The surface this binder covers, on a plasmid stabilization system protein from Methanobacteriaceae, spans strands, helices and short loops. The strands and an adjoining loop mix acidic side chains with nonpolar and aromatic ones, while the helices present leucines bordered by lysine and arginine.

Target sequence: MINMELEFKHSALKQLKSYKKKNPIAYKIIREQLGEVVKNPEDIRYKKVKRYPKYKRARKGNYRICFKVVDNCIYIGRIENRSKAYN

The binder is a nanobody (VHH), and it starts as: DVQLVESGGGLVQAGGSLRLSCAASGFTFSGRSMYWGRQAPGKGREWVSGINHDGDDIAYASSVKGRFTISRDNAKNTLYLQMNNLKPEDTALYYCARRSFGDLGDIDELYWGQGTQVTVSS

Backbone model:
């Protein structure tokens, strides 16, 4: 039985720690999405990232998580916040 | 069971060099980010460096950047820290670590080895 675990690109980890400290609502949303990815990383809803095709993206609200599977780990490459875009 | 066993520490004069090793077992080393941390006498443990699964994402604490080099050999399940131009303030117990992530609890939680002592004399 293979248990999927989480790993992070350093910049993504810094983003997540910053959310934990400064924006706990965003942190909760991102944590919930990470949990969904860990449960089923091959979910058909996760689409490939065109410029980085080893990565897939998962969305929840205004947050998008870019990840790939490496052996028995899910590697998080980036967390994006679309709500910061100015129209 | 997960084991992280550090080695390569010792006594060295300022300006000298040491290479630390961390032998890993009990998990799929090739998929994990790995870290070095250290704890100086009378101080808390601090992060020193990290490296991702294939070595293309590497970071250092500002106090060691340019002097220390993290590397890994996935075929040997071994993490390394090359330490050059050592200073007395680098004196510490050095630990390797991996992230301890089973159920999305505390993302800051790490699994630490036993440590190897580095002592830099002036």
């Amino acid at each position: 039985m293979i248990n999927m675990e989480l790993e992070f690109k350093h910049s993504a980890l810094k983003q997540l720690k910053s959310y934990k400290k400064k924006n706990p609502i965003a942190y909760k949303i991102i944590r919930e999405q990470l949990g969904e990815v860990v449960k089923n990383p091959e979910d058909i809803r996760y689409k490939k990232v065109k410029r980085y095709p080893k990565y897939k993206r998962a969305r929840k609200g205004n947050y998008r998580i870019c990840f790939k599977v490496v052996d028995n780990c899910i590697y998080i490459g980036r967390i994006e916040n679309r709500s910061k875009a100015y129209n | 069971d997960v084991q992280l066993v550090e080695s390569g520490g010792g006594l060295v004069q300022a300006g000298g060099s040491l290479r630390l090793s961390c032998a890993a077992s009990g998990f799929t080393f090739s998929g994990r980010s790995m870290y070095w941390g250290r704890q100086a006498p009378g101080k808390g443990r601090e992060w020193v460096s990290g490296i991702n699964h294939d070595g293309d994402d590497i970071a250092y604490a500002s106090s060691v950047k340019g002097r220390f080099t993290i590397s890994r050999d996935n075929a040997k399940n071994t993490l390394y820290l090359q330490m050059n131009n050592l200073k007395p303030e680098d004196t510490a117990l050095y630990y390797c670590a991996r992230r301890s992530f089973g159920d999305l609890g505390d993302i800051d939680e790490l699994y630490w080895g036993q440590g190897t002592q580095v002592t830099v004399s002036s």

Every structure described here, like every gain, loss or tie, is a computational estimate and not a measurement. Residues are numbered sequentially along each chain, without an antibody numbering scheme. Each round mutates the incumbent, the best binder so far.

At the outset, the binder's CDR1 loop lies against target Glu5, Glu7 and Asp71. CDR2 meets target His10, Val70 and Tyr75, and CDR3 reaches across the helices.

Binder Ser33, in CDR1, hydrogen-bonds to target Glu7. What happens when Ser33→Arg offers that acid a positive charge?

Prediction: The variant ranks lower than the starting design, and the model cannot place it reliably. The charges are complementary, but arginine may be too long for a spot where serine already reaches its partner.

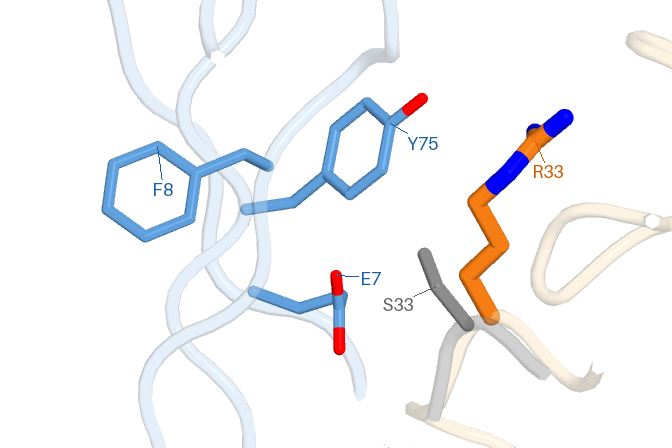
Ser33→Arg near target Glu7, Phe8 and Tyr75, with the old side chain gray, the new one orange and target residues blue. The close-ups each come from a single predicted structure, whose polar contacts are dashed; the discussion ignores those that don't recur across predictions.

How does the binder fare with Gly31→Lys, Asp57→Arg, Phe101→His and Ile107→Pro? The glycine's backbone hydrogen-bonds to target Asp71, and the aspartate to the backbone of target His10. In CDR3, the phenylalanine rests on target Leu6 and Phe8, and the isoleucine on target Leu16, Lys17 and Tyr27.

Prediction: It comes out far behind, with no dependable pose. Altering two hydrophobic contacts and reversing a charge could each hurt, and the round does not separate them.

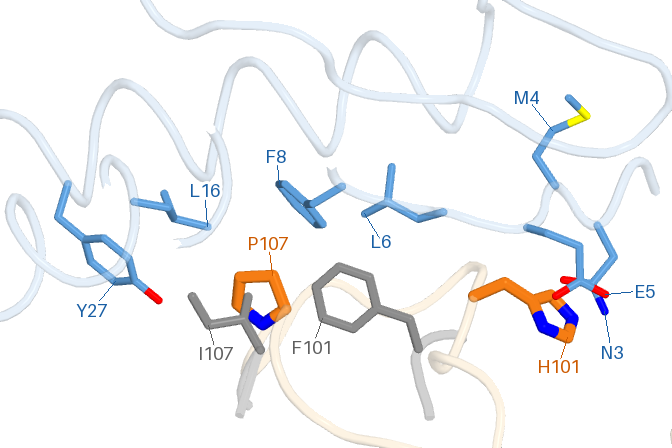
Phe101→His and Ile107→Pro, with target residues including Leu6, Phe8, Leu16 and Tyr27.

What if Ser33→Arg, at the hydrogen bond to target Glu7, is paired with His53→Trp, where CDR2 lies against target Val70 and Tyr75?

Prediction: The pair scores far below the incumbent, and its placement is uncertain. The drop exceeds that of Ser33→Arg alone, suggesting that the larger ring adds crowding.

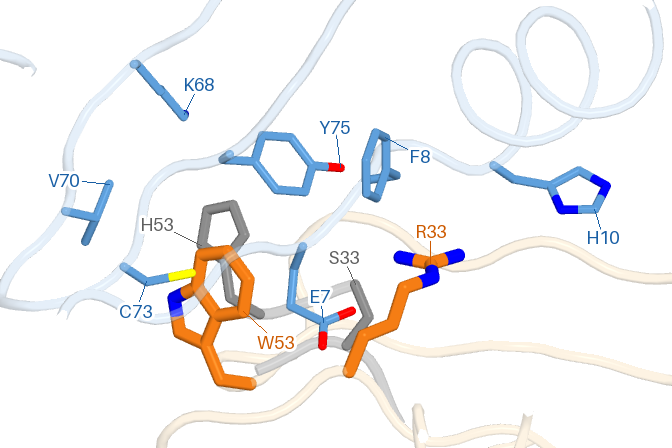
His53→Trp and Ser33→Arg, with target residues including Glu7, Val70 and Tyr75.

Binder Gly31 meets target Asp71 through its backbone. What does adding a polar side chain with Gly31→Gln do?

Prediction: This design is less likely to bind, by the model, and yields no clear pose. A long, flexible side chain may fit poorly so close to the target's loop.

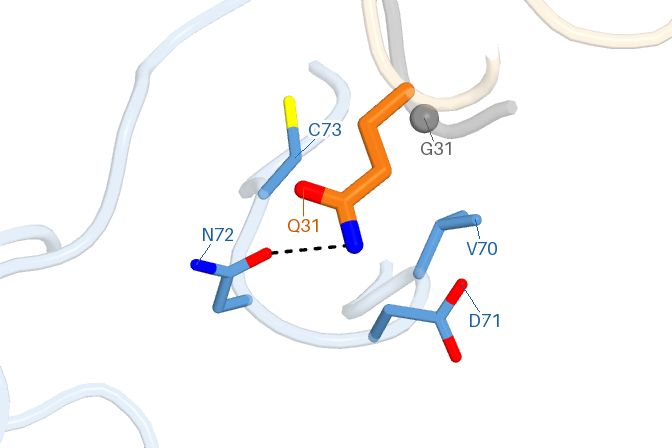
Gly31→Gln beside target Val70, Asp71, Asn72 and Cys73.

Next door, binder Ser30 also hydrogen-bonds to target Asp71. How does Ser30→Arg compare?

Prediction: It ranks about level, so the incumbent stays. The arginine lies against target Asp71 and forms a salt bridge, while binder Ile107 trades target Lys17 for Phe8 and Leu13. The ion pair may only just repay the cost of shedding water and immobilizing a long side chain.

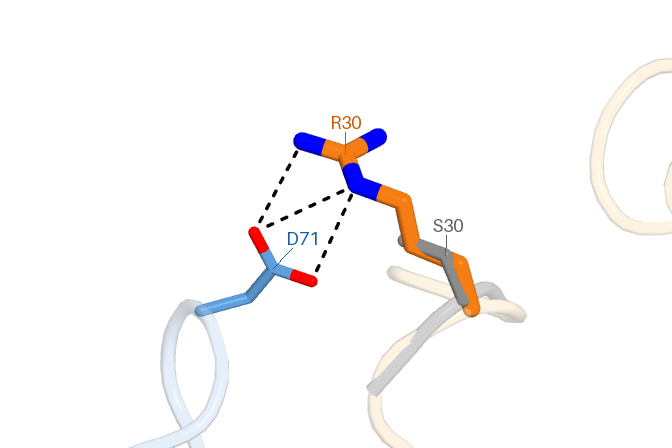
Ser30→Arg beside target Asp71.

What follows from Gly31→Glu, Arg32→Lys, Phe101→Tyr and Gly105→Leu? Binder Gly31 bonds to target Asp71, and the arginine forms salt bridges with target Glu5 and Glu7 while touching Cys73. The phenylalanine contacts target Leu6 and Phe8, and binder Gly105 grazes target Arg31.

Prediction: The combination underperforms in silico, without a trustworthy pose. A glutamate near target Asp71 could be repelled, though any of the other mutations may contribute.

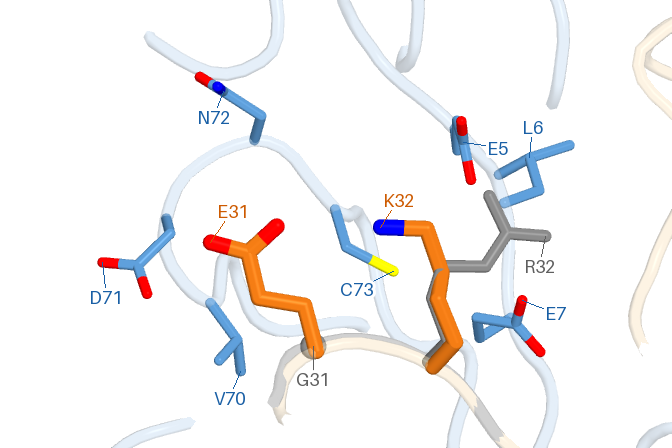
Arg32→Lys and Gly31→Glu, with target residues including Glu5, Glu7 and Asp71.

Binder Tyr35 only brushes target Glu7 and Leu13. Does Tyr35→Leu make a difference?

Prediction: Leucine scores below tyrosine, and the complex is poorly defined. Such faint contacts do not explain the loss; perhaps the ring supports the binder's own loops.

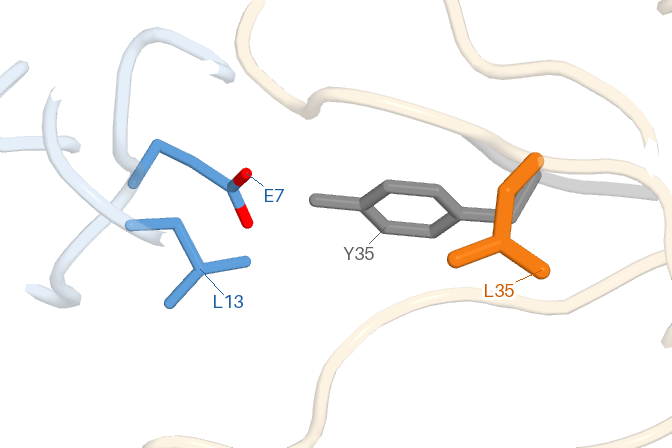
Tyr35→Leu near target Glu7 and Leu13.

Proline has no backbone NH to donate. What does Gly31→Pro do where the glycine's backbone hydrogen-bonds to target Asp71?

Prediction: It comes out ahead and becomes the incumbent. The ring nestles against target Val70, Asp71 and Cys73, and binder Ile107 gains target Phe8. Binder Ser30 loses its bond to target Asp71, binder Arg32 its contact with target Cys73, and binder Arg98 its salt bridge to target Glu5. Compact packing and a stiffer CDR1 plausibly outweigh those losses.

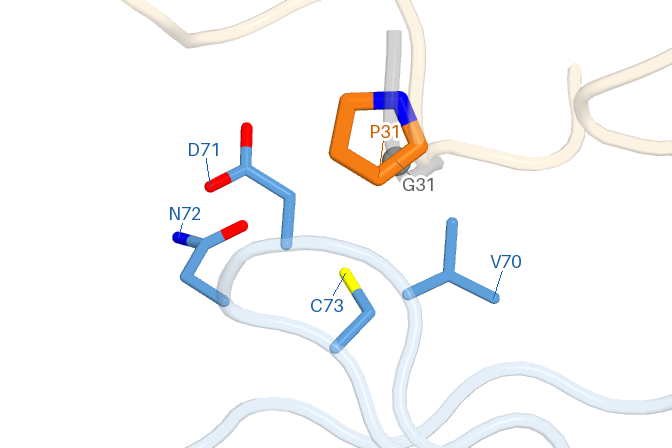
Gly31→Pro beside target Val70, Asp71, Asn72 and Cys73.

With the proline carried forward, what about Arg32→His, Ala59→Asn, Arg98→Ser and Leu104→Asp? Binder Arg32 pairs with target Glu7, the alanine touches target His10, and binder Arg98 has no lasting partner. The leucine sits on target Leu6, Leu34 and Gly35, its backbone bonded to target Arg31.

Prediction: The variant ranks far lower and cannot be positioned with confidence. Likely costs are removing a salt-bridging arginine and putting a charge on a nonpolar patch.

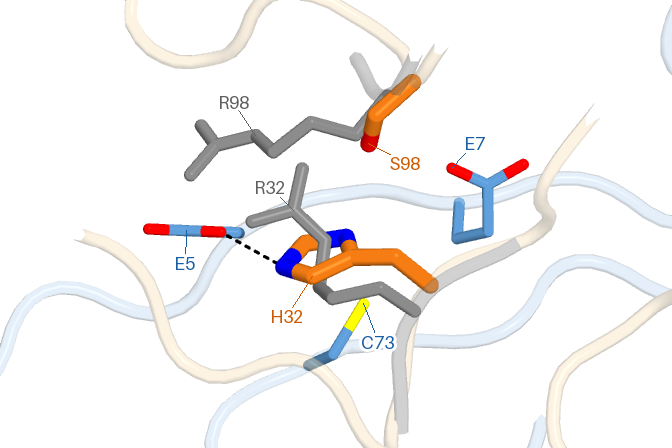
Arg32→His and Arg98→Ser near target Glu5, Glu7 and Cys73.

Binder Asn52 lies against target Tyr75 and hydrogen-bonds to it, while binder Phe101 now just skims target Glu5. Where do Asn52→Tyr and Phe101→Lys lead?

Prediction: Together they come out far behind, leaving the pose unresolved. Tyrosine may be too bulky for the asparagine's place, and lysine may lack the aromatic ring's ability to support CDR3.

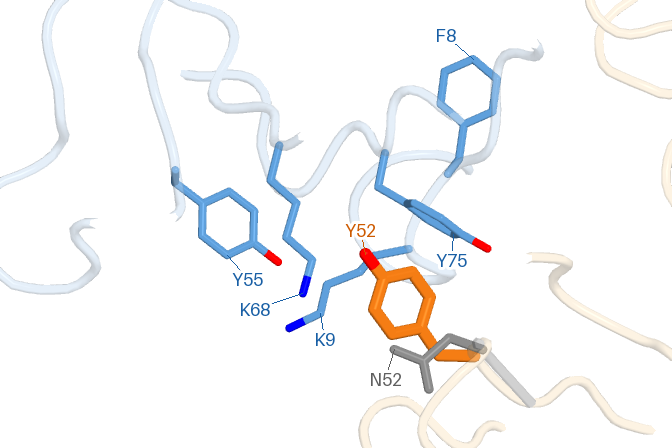
Asn52→Tyr, with target residues including Lys9, Lys68 and Tyr75.

How do Pro31→Arg, Tyr35→Ile, Arg99→Leu and Asp103→Ser perform together? The proline contacts target Val70, Asp71 and Cys73, and the tyrosine lightly touches target Glu7 and Leu13. The arginine leans on target Phe8 and Leu13, while the aspartate has no consistent contact.

Prediction: By the model, this variant is far less likely to bind, and no reliable pose emerges. Giving up the proline and the tyrosine ring probably contributes, judging by the single mutations at those positions.

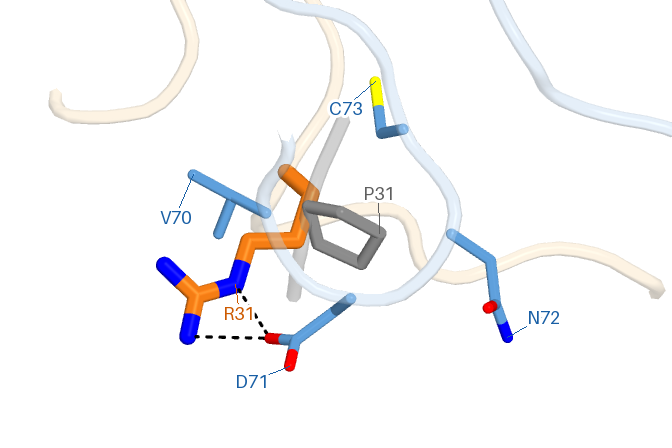
Pro31→Arg beside target Val70, Asp71, Asn72 and Cys73.

In CDR3, binder Asp103 has no regular partner, and binder Ile107 touches target Phe8, Leu13 and Leu16. What comes of Asp103→Leu with Ile107→Leu?

Prediction: The pair outperforms the incumbent in silico, and both are kept. Binder Leu103 covers target Leu6, Leu34 and Gly35 and bonds through its backbone to target Arg31, taking over that bond and the Leu34 contact from binder Leu104. Binder Leu107 meets target Leu16, Tyr27 and Arg31, and binder Arg99 gains a bond to the backbone of target Leu6. A better nonpolar fit on the helices may be responsible, though neither mutation is tested alone.

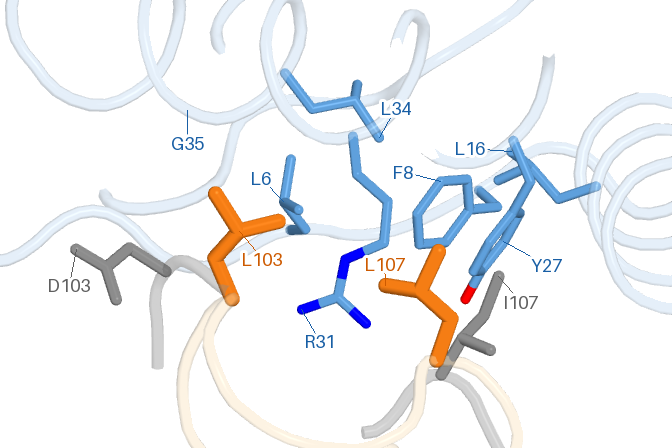
Ile107→Leu and Asp103→Leu, with target residues including Leu16, Tyr27, Arg31 and Leu34.

Binder Ser33 now hydrogen-bonds to target Glu7 through both backbone and side chain. What is the effect of an added methyl group, Ser33→Thr?

Prediction: The two designs score about the same, and serine stays. Threonine keeps a hydrogen bond to target Glu7, and binder Arg32 regains target Cys73. Either small hydroxyl side chain appears to serve.

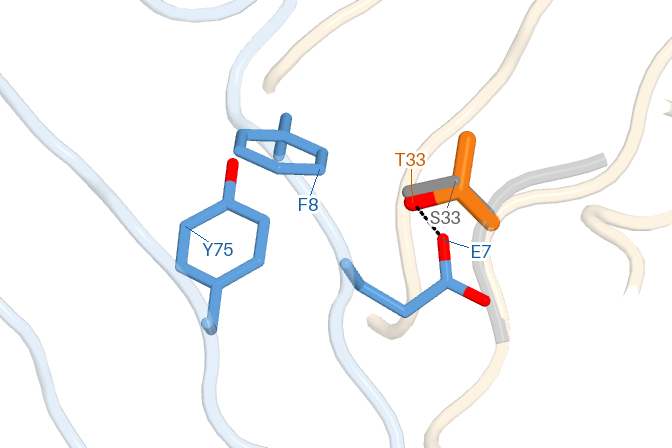
Ser33→Thr near target Glu7, Phe8 and Tyr75.

What happens with Pro31→Leu, Ser33→Tyr, Asp57→Arg and Arg99→Phe? The proline rests on target Val70, Asp71 and Cys73, and the serine bonds to target Glu7. The aspartate touches target Lys9 and bonds to the backbone of target His10. The arginine runs along target Leu6, Glu7 and Phe8, bonding to the Leu6 backbone.

Prediction: This set scores far below the incumbent, with no convincing placement. Bulkier CDR1 residues may clash, and a new arginine beside target Lys9 may be repelled.

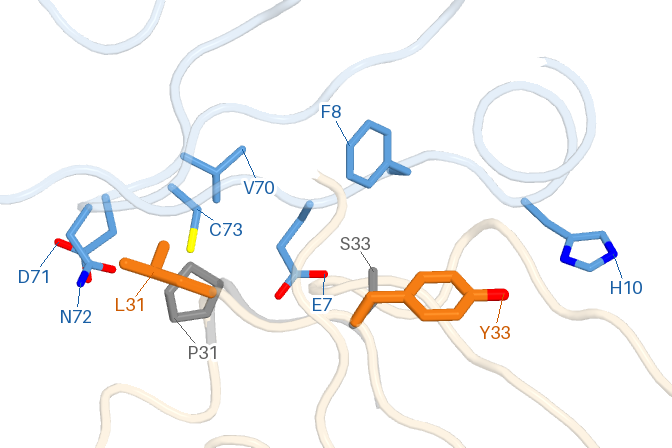
Pro31→Leu and Ser33→Tyr laid onto the earlier design's pose, with target residues including Glu7, Val70 and Asp71.

Binder Arg32 touches target Glu5 and forms a salt bridge with target Glu7, while binder His53 contacts target Val70 and Tyr75. How do Arg32→Tyr and His53→Val fare?

Prediction: They underperform by a wide margin in silico, and the pose is in doubt. Tyrosine cannot balance the acids' charge and valine has less reach than histidine; either could account for the result.

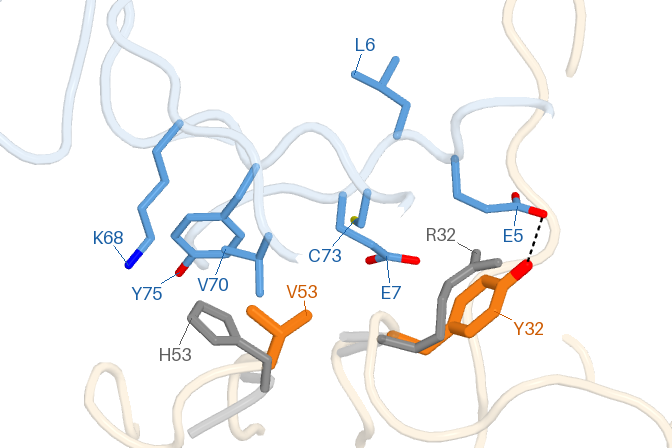
Arg32→Tyr and His53→Val, with target residues including Glu5, Glu7, Val70 and Tyr75.

What about Pro31→Ala and Arg99→Gly alongside the reversions Leu103→Asp and Leu107→Ile? The proline meets target Val70, Asp71 and Cys73, and the arginine target Leu6, Glu7 and Phe8. Binder Leu103 covers target Leu6, Leu34 and Gly35, and binder Leu107 target Leu16, Tyr27 and Arg31.

Prediction: The design ranks far lower. Alanine retains only target Cys73, glycine makes no stable contact, and aspartate scarcely reaches target Arg31. Isoleucine lies on target Leu16, Lys17, Lys20 and Tyr27, while binder Gly105 loses its backbone bond to target Arg31. Thinner packing at several sites is the likely cause.

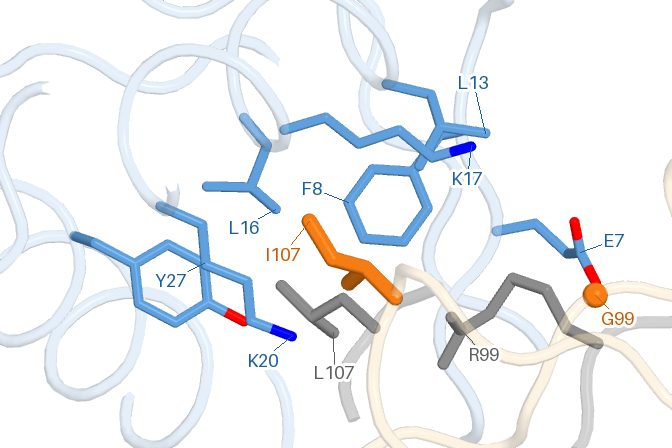
Leu107→Ile and Arg99→Gly, with target residues including Phe8, Leu16, Lys20 and Tyr27.

Binder Thr28 makes glancing contact with target Asp71 and Asn72, and binder Asp57 touches target Lys9 while bonding to the backbone of target His10. What do Thr28→Leu and Asp57→Asn change?

Prediction: The variant comes out far behind and has no well-defined pose. Asparagine is close to aspartate in shape, so the negative charge near target Lys9 may matter, but the leucine could also be responsible.

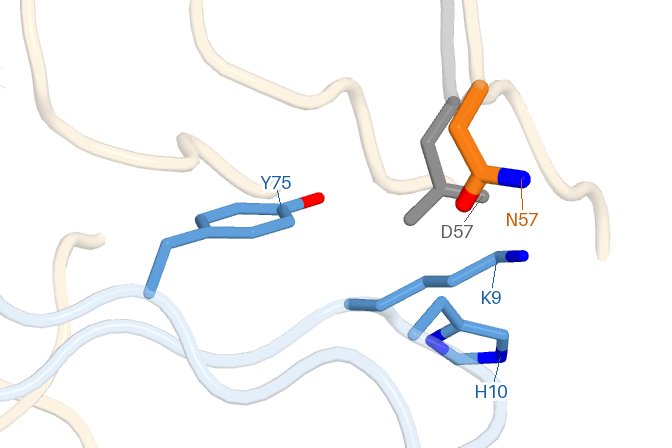
Asp57→Asn near target Lys9, His10 and Tyr75.

Where do Ser33→Thr, Leu103→Asp, Gly105→Ser and Leu110→Trp leave the design? The serine bonds to target Glu7, and binder Leu103 covers target Leu6, Leu34 and Gly35. That leucine and the glycine both make backbone bonds to target Arg31, while binder Leu110 has no persistent contact.

Prediction: The variant ranks higher and becomes the incumbent, in a shifted pose. Threonine keeps the bonds to target Glu7. Aspartate keeps the backbone bond to target Arg31 and adds a salt bridge, the new serine's backbone bonds to target Lys20, and tryptophan finds no steady partner.

Binder Ser30 regains target Asp71, and binder Arg32 gains target Cys73 and a salt bridge to target Glu5. Binder Trp47 and Ala59 stop packing against target His10, and binder Arg99 loses its bond to target Leu6. Better charge pairing may explain the gain, but no single mutation can be credited.

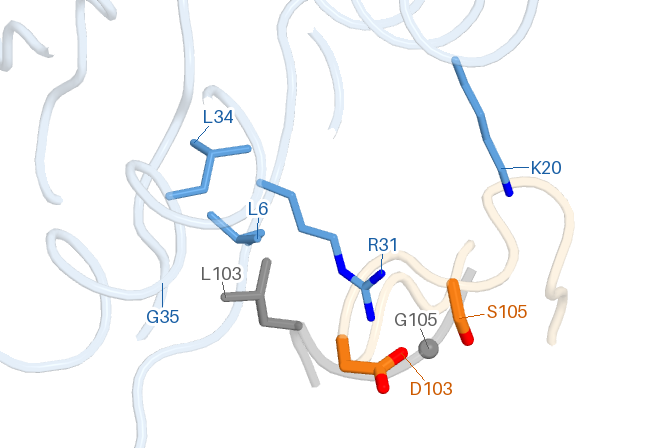
Leu103→Asp and Gly105→Ser, with target residues including Lys20, Arg31 and Leu34.

In this pose, binder Tyr35 grazes target Leu13 and binder Ala59 just reaches target His10. What results from Tyr35→Phe with Ala59→Asp?

Prediction: The pair scores below the incumbent and is dropped. Neither new residue holds a target contact. Binder Thr33 loses a hydrogen bond to target Glu7, while binder Arg32 gains one to the backbone of target Leu6, so the cost may be indirect.

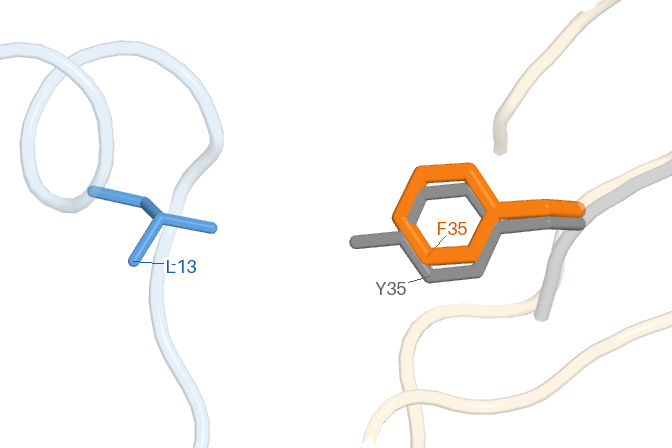
Tyr35→Phe near target Leu13.

The best design overall carries Gly31→Pro, Ser33→Thr, Gly105→Ser, Ile107→Leu and Leu110→Trp, with position 103 back to aspartate. It comes out far ahead of the start in the prediction, and its interface is modelled with confidence.

Final sequence: DVQLVESGGGLVQAGGSLRLSCAASGFTFSPRTMYWGRQAPGKGREWVSGINHDGDDIAYASSVKGRFTISRDNAKNTLYLQMNNLKPEDTALYYCARRSFGDLSDLDEWYWGQGTQVTVSS

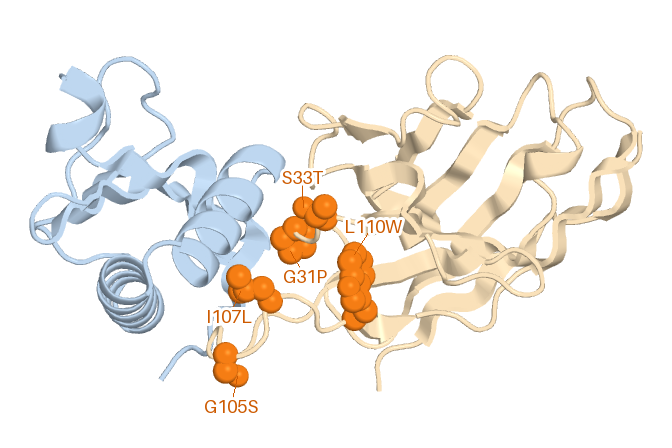
The whole final complex, with the target pale blue, the binder pale orange and side chains that differ from the start as orange spheres.

Along the target's strands and loops, the predictions favor a compact CDR1: proline at binder position 31 against target Val70, Asp71 and Cys73, arginine at 32 for target Glu5 and Glu7, and serine or threonine at 33 for target Glu7. In CDR2 they favor keeping binder Asn52 and His53 on target Tyr75 and binder Asp57 at the backbone of target His10, although these residues, like binder Arg32, are only ever changed in combinations.

Toward the helices, they favor nonpolar CDR3 contacts edged with acids. Binder Arg99 and Phe101 lie on target Leu13, binder Leu104 on target Leu6, Phe8 and Leu34, and binder Leu107 on target Leu16 and Tyr27. Binder Asp103 and Asp108 pair with target Arg31 and Lys17, respectively, though leucine also serves at 103 in a different pose.

The predictions disfavor glutamine at binder position 31, arginine at 33 and leucine in place of Tyr35. With less certainty, since the evidence comes from combined mutations, they also argue against other long or bulky residues at 31 and 33, larger rings at 52 and 53, replacing Arg32, Asp57 or Arg99, and putting a charge at 101 or 104.